Side-chain preferences of a small helical binder for a HEAT repeat protein

A tyrosine, lying beside another at the start of a helix, is the most distinctive residue of this site on a HEAT repeat domain-containing protein from Methanobacterium. Further tyrosines and a mixture of amide and charged side chains make up much of the surrounding surface. The binder is a 66-residue minibinder that meets this surface with its second and third helices.

The target sequence is MQAYLMGESRDPAYIPHLCEAVHDANGNVRRLSASALGKIKNPNGLDALISLLDDDKHQVRQYAAKSLGMIGDVRALPYLLKTSQDPVYYVKDSAQNAIKKIREKLTSKI

The starting binder is ESKAIRKVKKIAKIFVTLAANGMSKKTVFKMLDELIEIVDETLSGKEADEALDLISEAQLEVQELN

Backbone model:
Amino acid sequence: MQAYLMGESRDPAYIPHLCEAVHDANGNVRRLSASALGKIKNPNGLDALISLLDDDKHQVRQYAAKSLGMIGDVRALPYLLKTSQDPVYYVKDSAQNAIKKIREKLTSKI
Amino acid sequence: ESKAIRKVKKIAKIFVTLAANGMSKKTVFKMLDELIEIVDETLSGKEADEALDLISEAQLEVQELN
Repeated sequence: MQAYLMGESRDPAYIPHLCEAVHDANGNVRRLSASALGKIKNPNGLDALISLLDDDKHQVRQYAAKSLGMIGDVRALPYLLKTSQDPVYYVKDSAQNAIKKIREKLTSKI
Repeated sequence: ESKAIRKVKKIAKIFVTLAANGMSKKTVFKMLDELIEIVDETLSGKEADEALDLISEAQLEVQELN
């Protein structure tokens, strides 16, 4: 089953498979797995996504940041703050948007 | 080269040209993100990989405009 279909299912049973796929040699597989973890919106994918913020491929870093914002877990904030300084504009922009989403969740709870 | 890849190449070139002609980079990056999402929905395997690499190249071209 493709990582895209696993993310569309929103089924957390796929998280262990997706967390393995974040280490794939193919950067497009890593990006798709990051996207799928974000669609599932479960904190069990958090550590895998954080590891992808340092990926060599800018599309992977971009989608890792986007997905961390979708999950909305405050534990991602320190790592996203570092990524908000990424030299690639759209990676930086994705991290800034994710930080905004996480902060908005914190404010609405307080 | 498949019809899908020809379409992705054509669309990506249009988006880079829009940025080169003054459309904001932020807007063009959003358009490229939407193209990525279309590829994820409609293509698979080696064809999807090729399309995503083309979009990645376009993202870098837009990044380097100035």

All structures described here, and all gains, losses and ties, are computed estimates rather than measurements. Each candidate carries one or two swaps in the binder and is compared with the template, the best design up to that point.

The first candidate combines D33M and D40Y, and the predicted result is a loss in affinity. In the template, Asp33 hydrogen-bonds to the target's Gln62, while Asp40 forms a salt bridge with the target's Arg31 and rests against its Tyr4 and Leu32. The variant cannot be placed reliably on the target. Removing these carboxylates plausibly costs polar anchoring, though neither swap can be blamed individually.

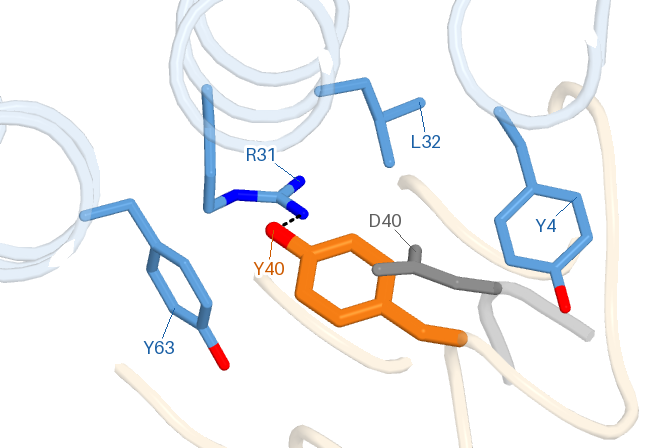
D40Y near the target's Tyr4, Arg31, Leu32 and Tyr63, with the old side chain in gray, the new one in orange and target residues in blue. Dashes in these pictures mark polar contacts in a single prediction; some don't hold up in repeat predictions, and the text doesn't count them.

The variant with K26R and L52D is computed to bind about as well as the template. Arg26 reaches the target's Tyr89 with a hydrogen bond and its Asp93 with a salt bridge, where lysine only grazes them. Asp52 keeps leucine's contact with the target's Asn28 and pairs with its Arg31. These added interactions bring no net benefit, and the template stays.

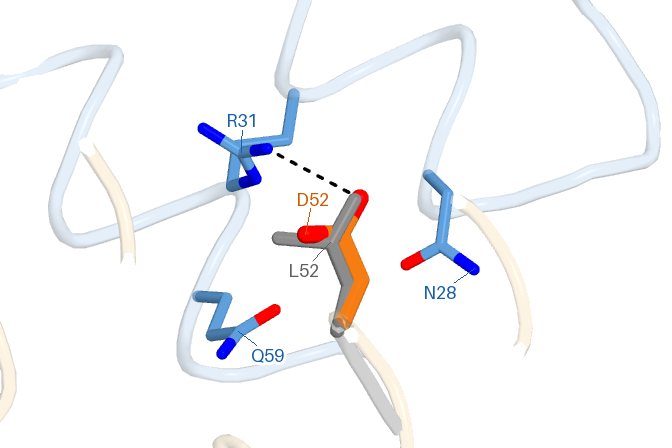
L52D with the target's Asn28, Arg31 and Gln59.

Modelling indicates that S56D with Q59K strengthens the interface greatly. Ser56 hydrogen-bonds to the target's His58, whereas Asp56 bonds to the target's Gln59. The binder's Lys59 gives up glutamine's hydrogen bond to that same residue but lies against it, keeping the bond to the target's Gln62 and the contact with its Tyr90. Lysine's long aliphatic stem may suit the ring, although the credit belongs to the pair. Both swaps enter the template.

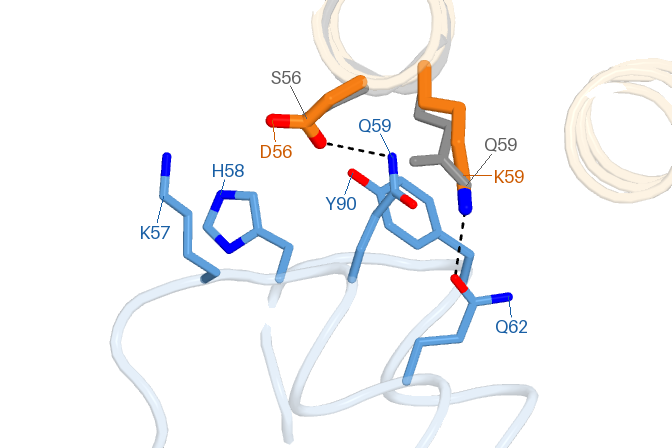
Q59K and S56D with the target's Lys57, His58, Gln59, Gln62 and Tyr90.

For L32F with Q63N, the prediction is a gain in affinity. Binder position 32 makes no lasting target contact with either side chain. The shorter Asn63 preserves the hydrogen bond to the backbone of the target's Tyr89 and settles against Tyr90 instead of Val88. Elsewhere, the binder's Asp33 gains a bond to the target's Tyr63, and its Glu37 switches from that tyrosine to Tyr4, close to the like-charged Glu8. Both swaps are carried forward.

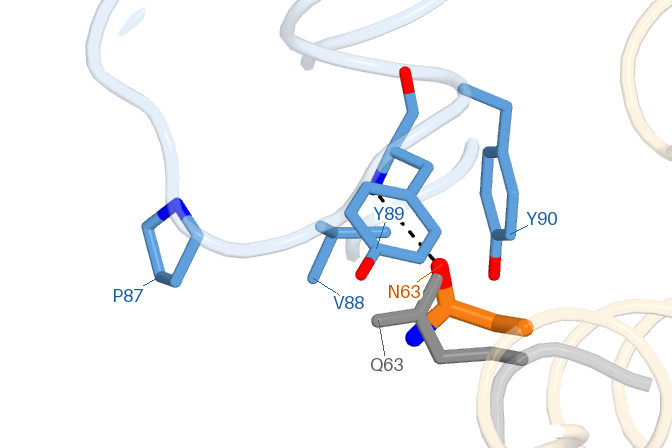
Q63N with the target's Pro87, Val88, Tyr89 and Tyr90.

Set against this template, the D33Q variant is predicted to be a much weaker binder. Asp33 hydrogen-bonds to the target's Gln62 and Tyr63, but the longer, neutral glutamine only brushes them. The binder's Glu37 also loses its links to the target's Tyr4 and Lys39. This single swap suggests that the site needs a short carboxylate here.

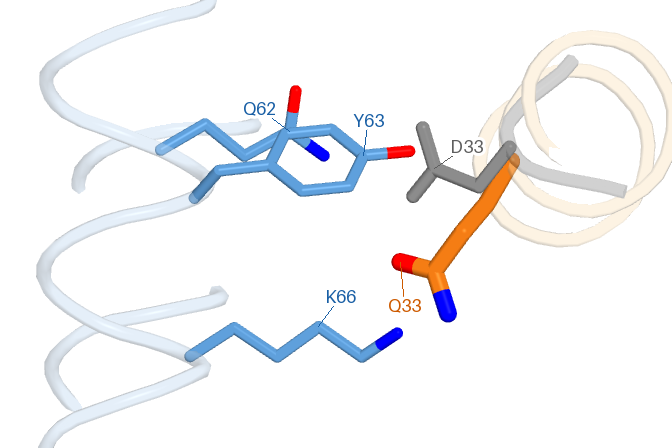
D33Q with the target's Gln62, Tyr63 and Lys66.

In the model, K26R with E41D leaves the interface about as strong as before. Lysine and arginine both form a salt bridge with the target's Asp93, and both acids at position 41 lean on its Tyr4. Charges and partners are conserved, and neither swap is adopted.

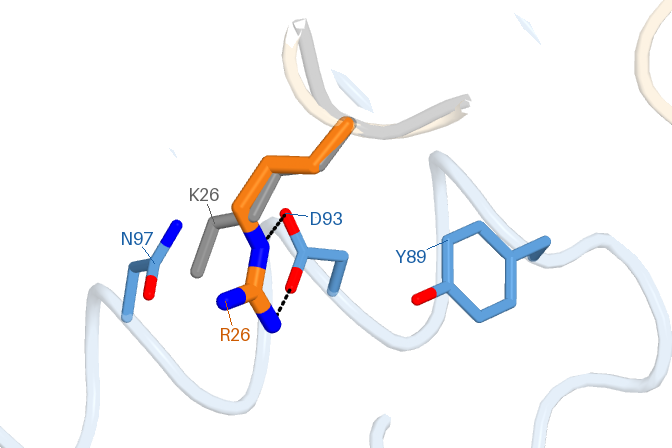
K26R with the target's Tyr89, Asp93 and Asn97.

N63H gives a large predicted loss in affinity. Histidine retains the bond to the backbone of the target's Tyr89, but lies against Val88 and Tyr89 rather than Tyr90, and the binder's Asp33 loses its bond to the target's Tyr63. The backbone bond is evidently not sufficient, and the bulkier ring may disturb how the binder sits.

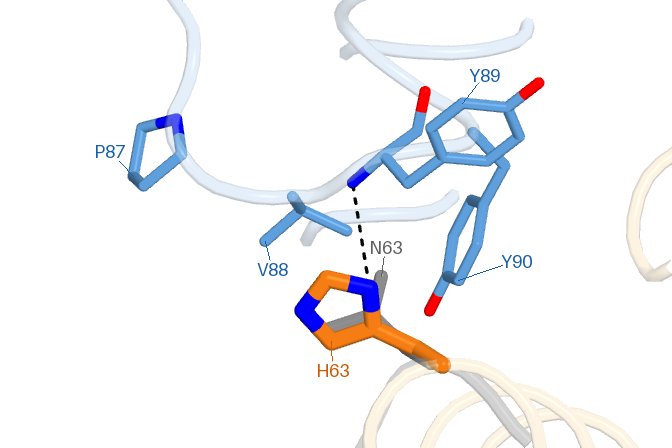
N63H with the target's Pro87, Val88, Tyr89 and Tyr90.

The candidate carrying F29A and E41D is expected to bind more weakly than the template. Phe29 spans the target's Tyr89 and Tyr90, while alanine reaches only Tyr90, and the binder's Asn63 shifts from Tyr90 to Val88. Asp41 still meets the target's Tyr4, so lost aromatic packing is the likelier cause.

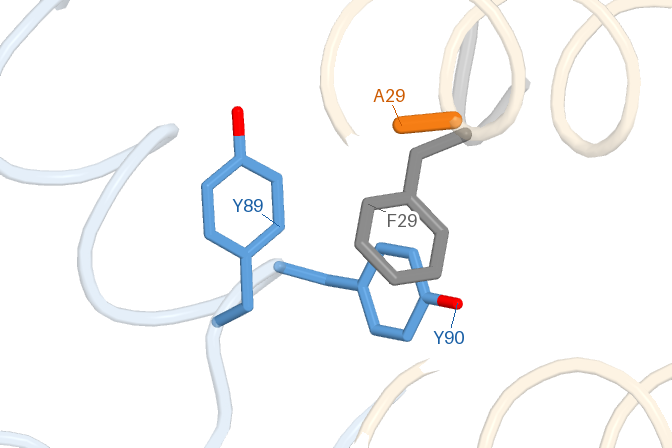
F29A with the target's Tyr89 and Tyr90.

D56S with N63Q, which restores the starting residues at these positions, weakens the modelled interface. Serine stays against the target's Gln59, as aspartate does. Gln63 bonds to the backbone of the target's Pro87 as well as Tyr89, but leaves Tyr90 for Val88. An extra hydrogen bond thus does not rescue the pair, and the template keeps Asp56 and Asn63.

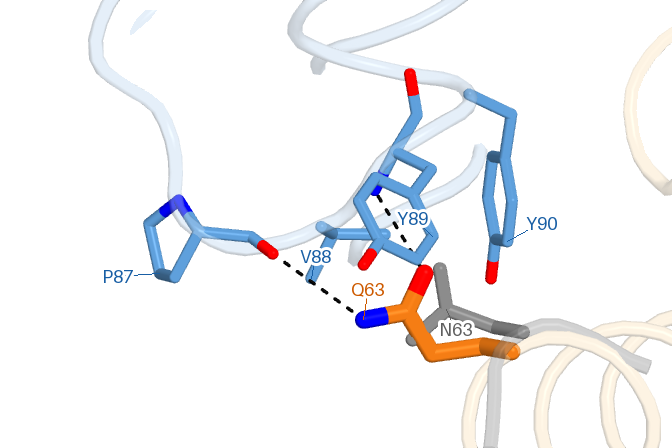
N63Q with the target's Pro87, Val88, Tyr89 and Tyr90.

For I36A with D40N, the computed outcome is a steep loss in affinity. Alanine lacks the bulk with which Ile36 covers the target's Tyr63, and asparagine lacks the charge that pairs Asp40 with its Arg31. No dependable bound arrangement emerges. This echoes the earlier replacement of Asp40, though again a second swap prevents separate attribution.

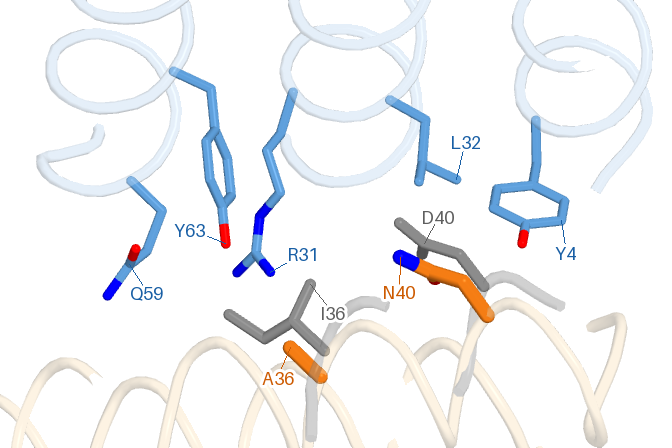
D40N and I36A with the target's Tyr4, Arg31, Leu32, Gln59 and Tyr63.

The S44I variant is predicted to be a stronger binder than the template. Ser44, in a binder loop, has no persistent target contact, and isoleucine only skims the target's Gln2. So faint a contact does little to explain the gain. Ile44 joins the template.

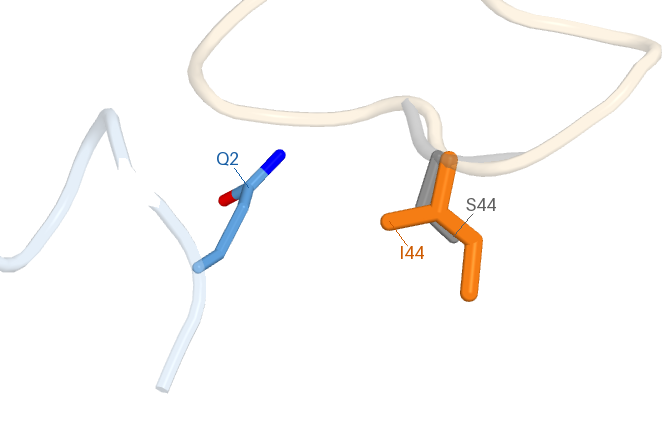
S44I with the target's Gln2.

According to the model, I14T with L60M weakens the interface. Position 14, in the binder's first helix, makes no steady target contact before or after, while Met60 presses on the target's His58 and Tyr90, which leucine hardly reaches. The contacts do not explain the loss, though a polar threonine could be less favorable for the binder's own fold.

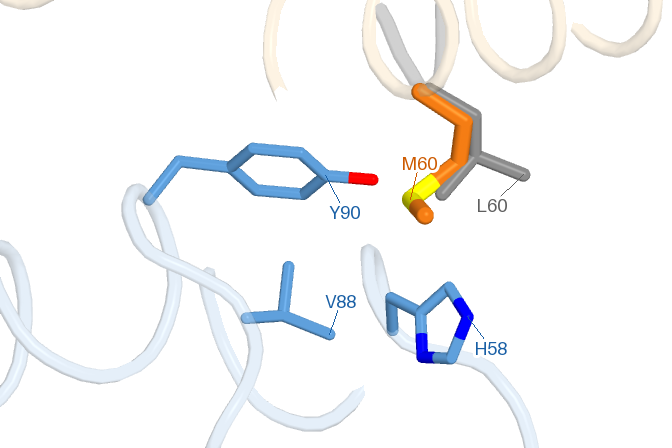
L60M with the target's His58, Val88 and Tyr90.

D49E with L52V produces a large predicted drop in affinity. Asp49 hydrogen-bonds to the target's Asn26 and Asn28, but glutamate holds only Asn26, and valine largely withdraws from Asn28, where Leu52 rests. The binder's Asp53 also loses its bond to Asn28, and its Asp33 and Ile36 lose interactions with the target's Tyr63, suggesting a wider shift.

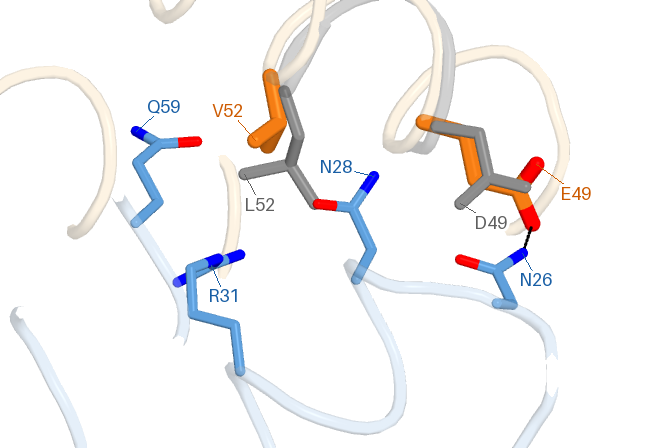
L52V and D49E with the target's Asn26, Asn28, Arg31 and Gln59.

The L52I variant is computed to bind far more weakly than the template. Isoleucine still touches the target's Asn28, yet the same interactions of binder residues Asp33, Ile36 and Asp53 disappear. Isoleucine and valine both branch at the beta carbon, unlike leucine and the aspartate tolerated earlier alongside K26R. Branching next to the helix backbone therefore seems a likelier problem than any change in hydrophobicity.

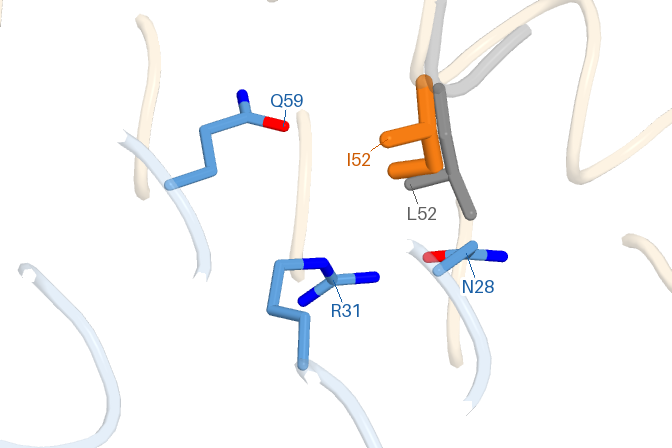
L52I with the target's Asn28, Arg31 and Gln59.

D49N leaves the modelled interface essentially as strong as it was. Asparagine keeps the hydrogen bonds to the target's Asn26 and Asn28, and the binder's Asp56 picks up a salt bridge with the target's Lys57. Reach appears to matter more than charge at position 49, and the template retains aspartate.

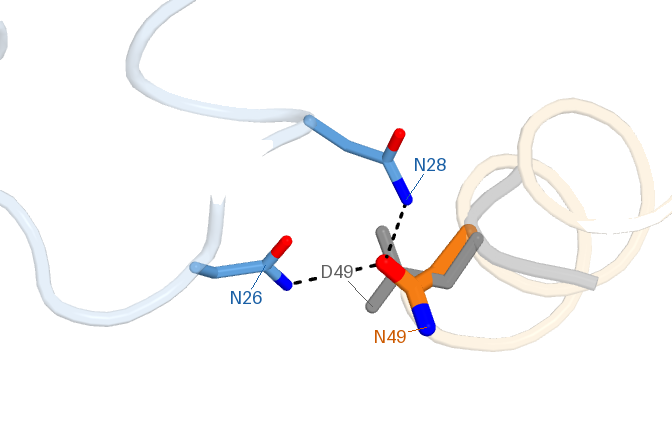
D49N with the target's Asn26 and Asn28.

For K10R with F29A, the prediction is a loss in affinity. Neither lysine nor arginine at position 10 engages the target steadily. Ala29 again gives up the packing on the target's Tyr89, and the binder's Asn63 leaves Tyr90.

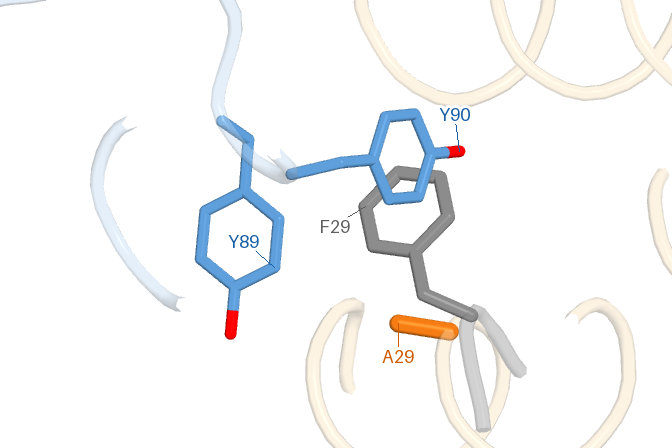
F29A beside the target's Tyr89 and Tyr90.

F29A alone is also predicted to yield a weaker binder than the template. The same contacts with the target's tyrosine pair vanish, and new hydrogen bonds from binder residues Lys26, Asp56 and Lys59 do not compensate. Removing the phenyl ring is thus enough to account for the losses in the double variants containing this swap.

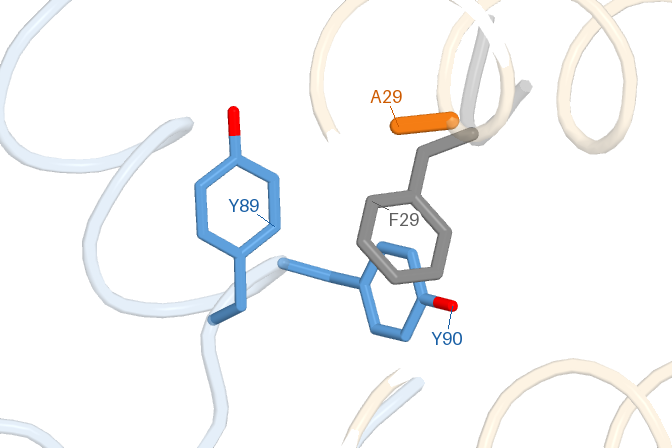
F29A and the target's adjacent Tyr89 and Tyr90.

The best design overall carries L32F, S44I, S56D, Q59K and Q63N. It is predicted to bind far better than the starting design, with a confidently modelled interface.

Its sequence is ESKAIRKVKKIAKIFVTLAANGMSKKTVFKMFDELIEIVDETLIGKEADEALDLIDEAKLEVNELN

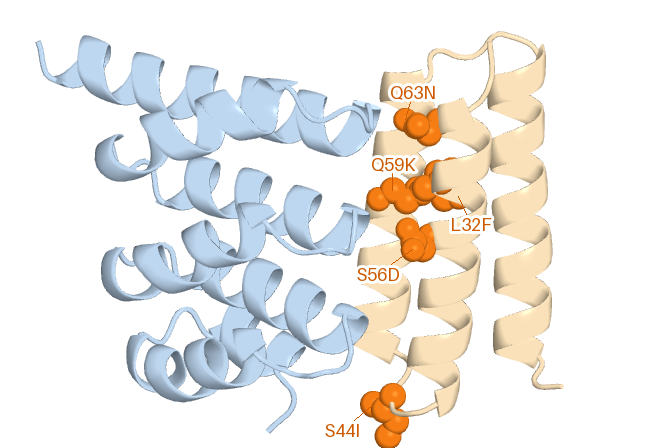
The final complex, with the target in pale blue, the binder in pale orange and side chains that differ from the start as orange spheres.

The predictions favor a binder that surrounds the target's Tyr89 and Tyr90 with an aromatic ring at position 29, a compact asparagine at 63 and lysine at 59, the last introduced together with Asp56. They favor a short carboxylate at 33 facing the target's Gln62 and Tyr63. They also support keeping Ile36 against that tyrosine and Asp40 paired with the target's Arg31, although these were changed only in combination. Near the target's Asn26 and Asn28, binder position 49 suits aspartate or asparagine, and 52 suits leucine. Isoleucine is preferred to serine at 44 for unclear reasons, while positions 26 and 41 tolerate swaps that conserve charge. The changes to avoid are beta-branched residues at 52, histidine at 63, glutamine at 33 and alanine at 29. Throughout, added contacts are a poor guide to predicted affinity, which appears to depend more on the length and shape of each side chain.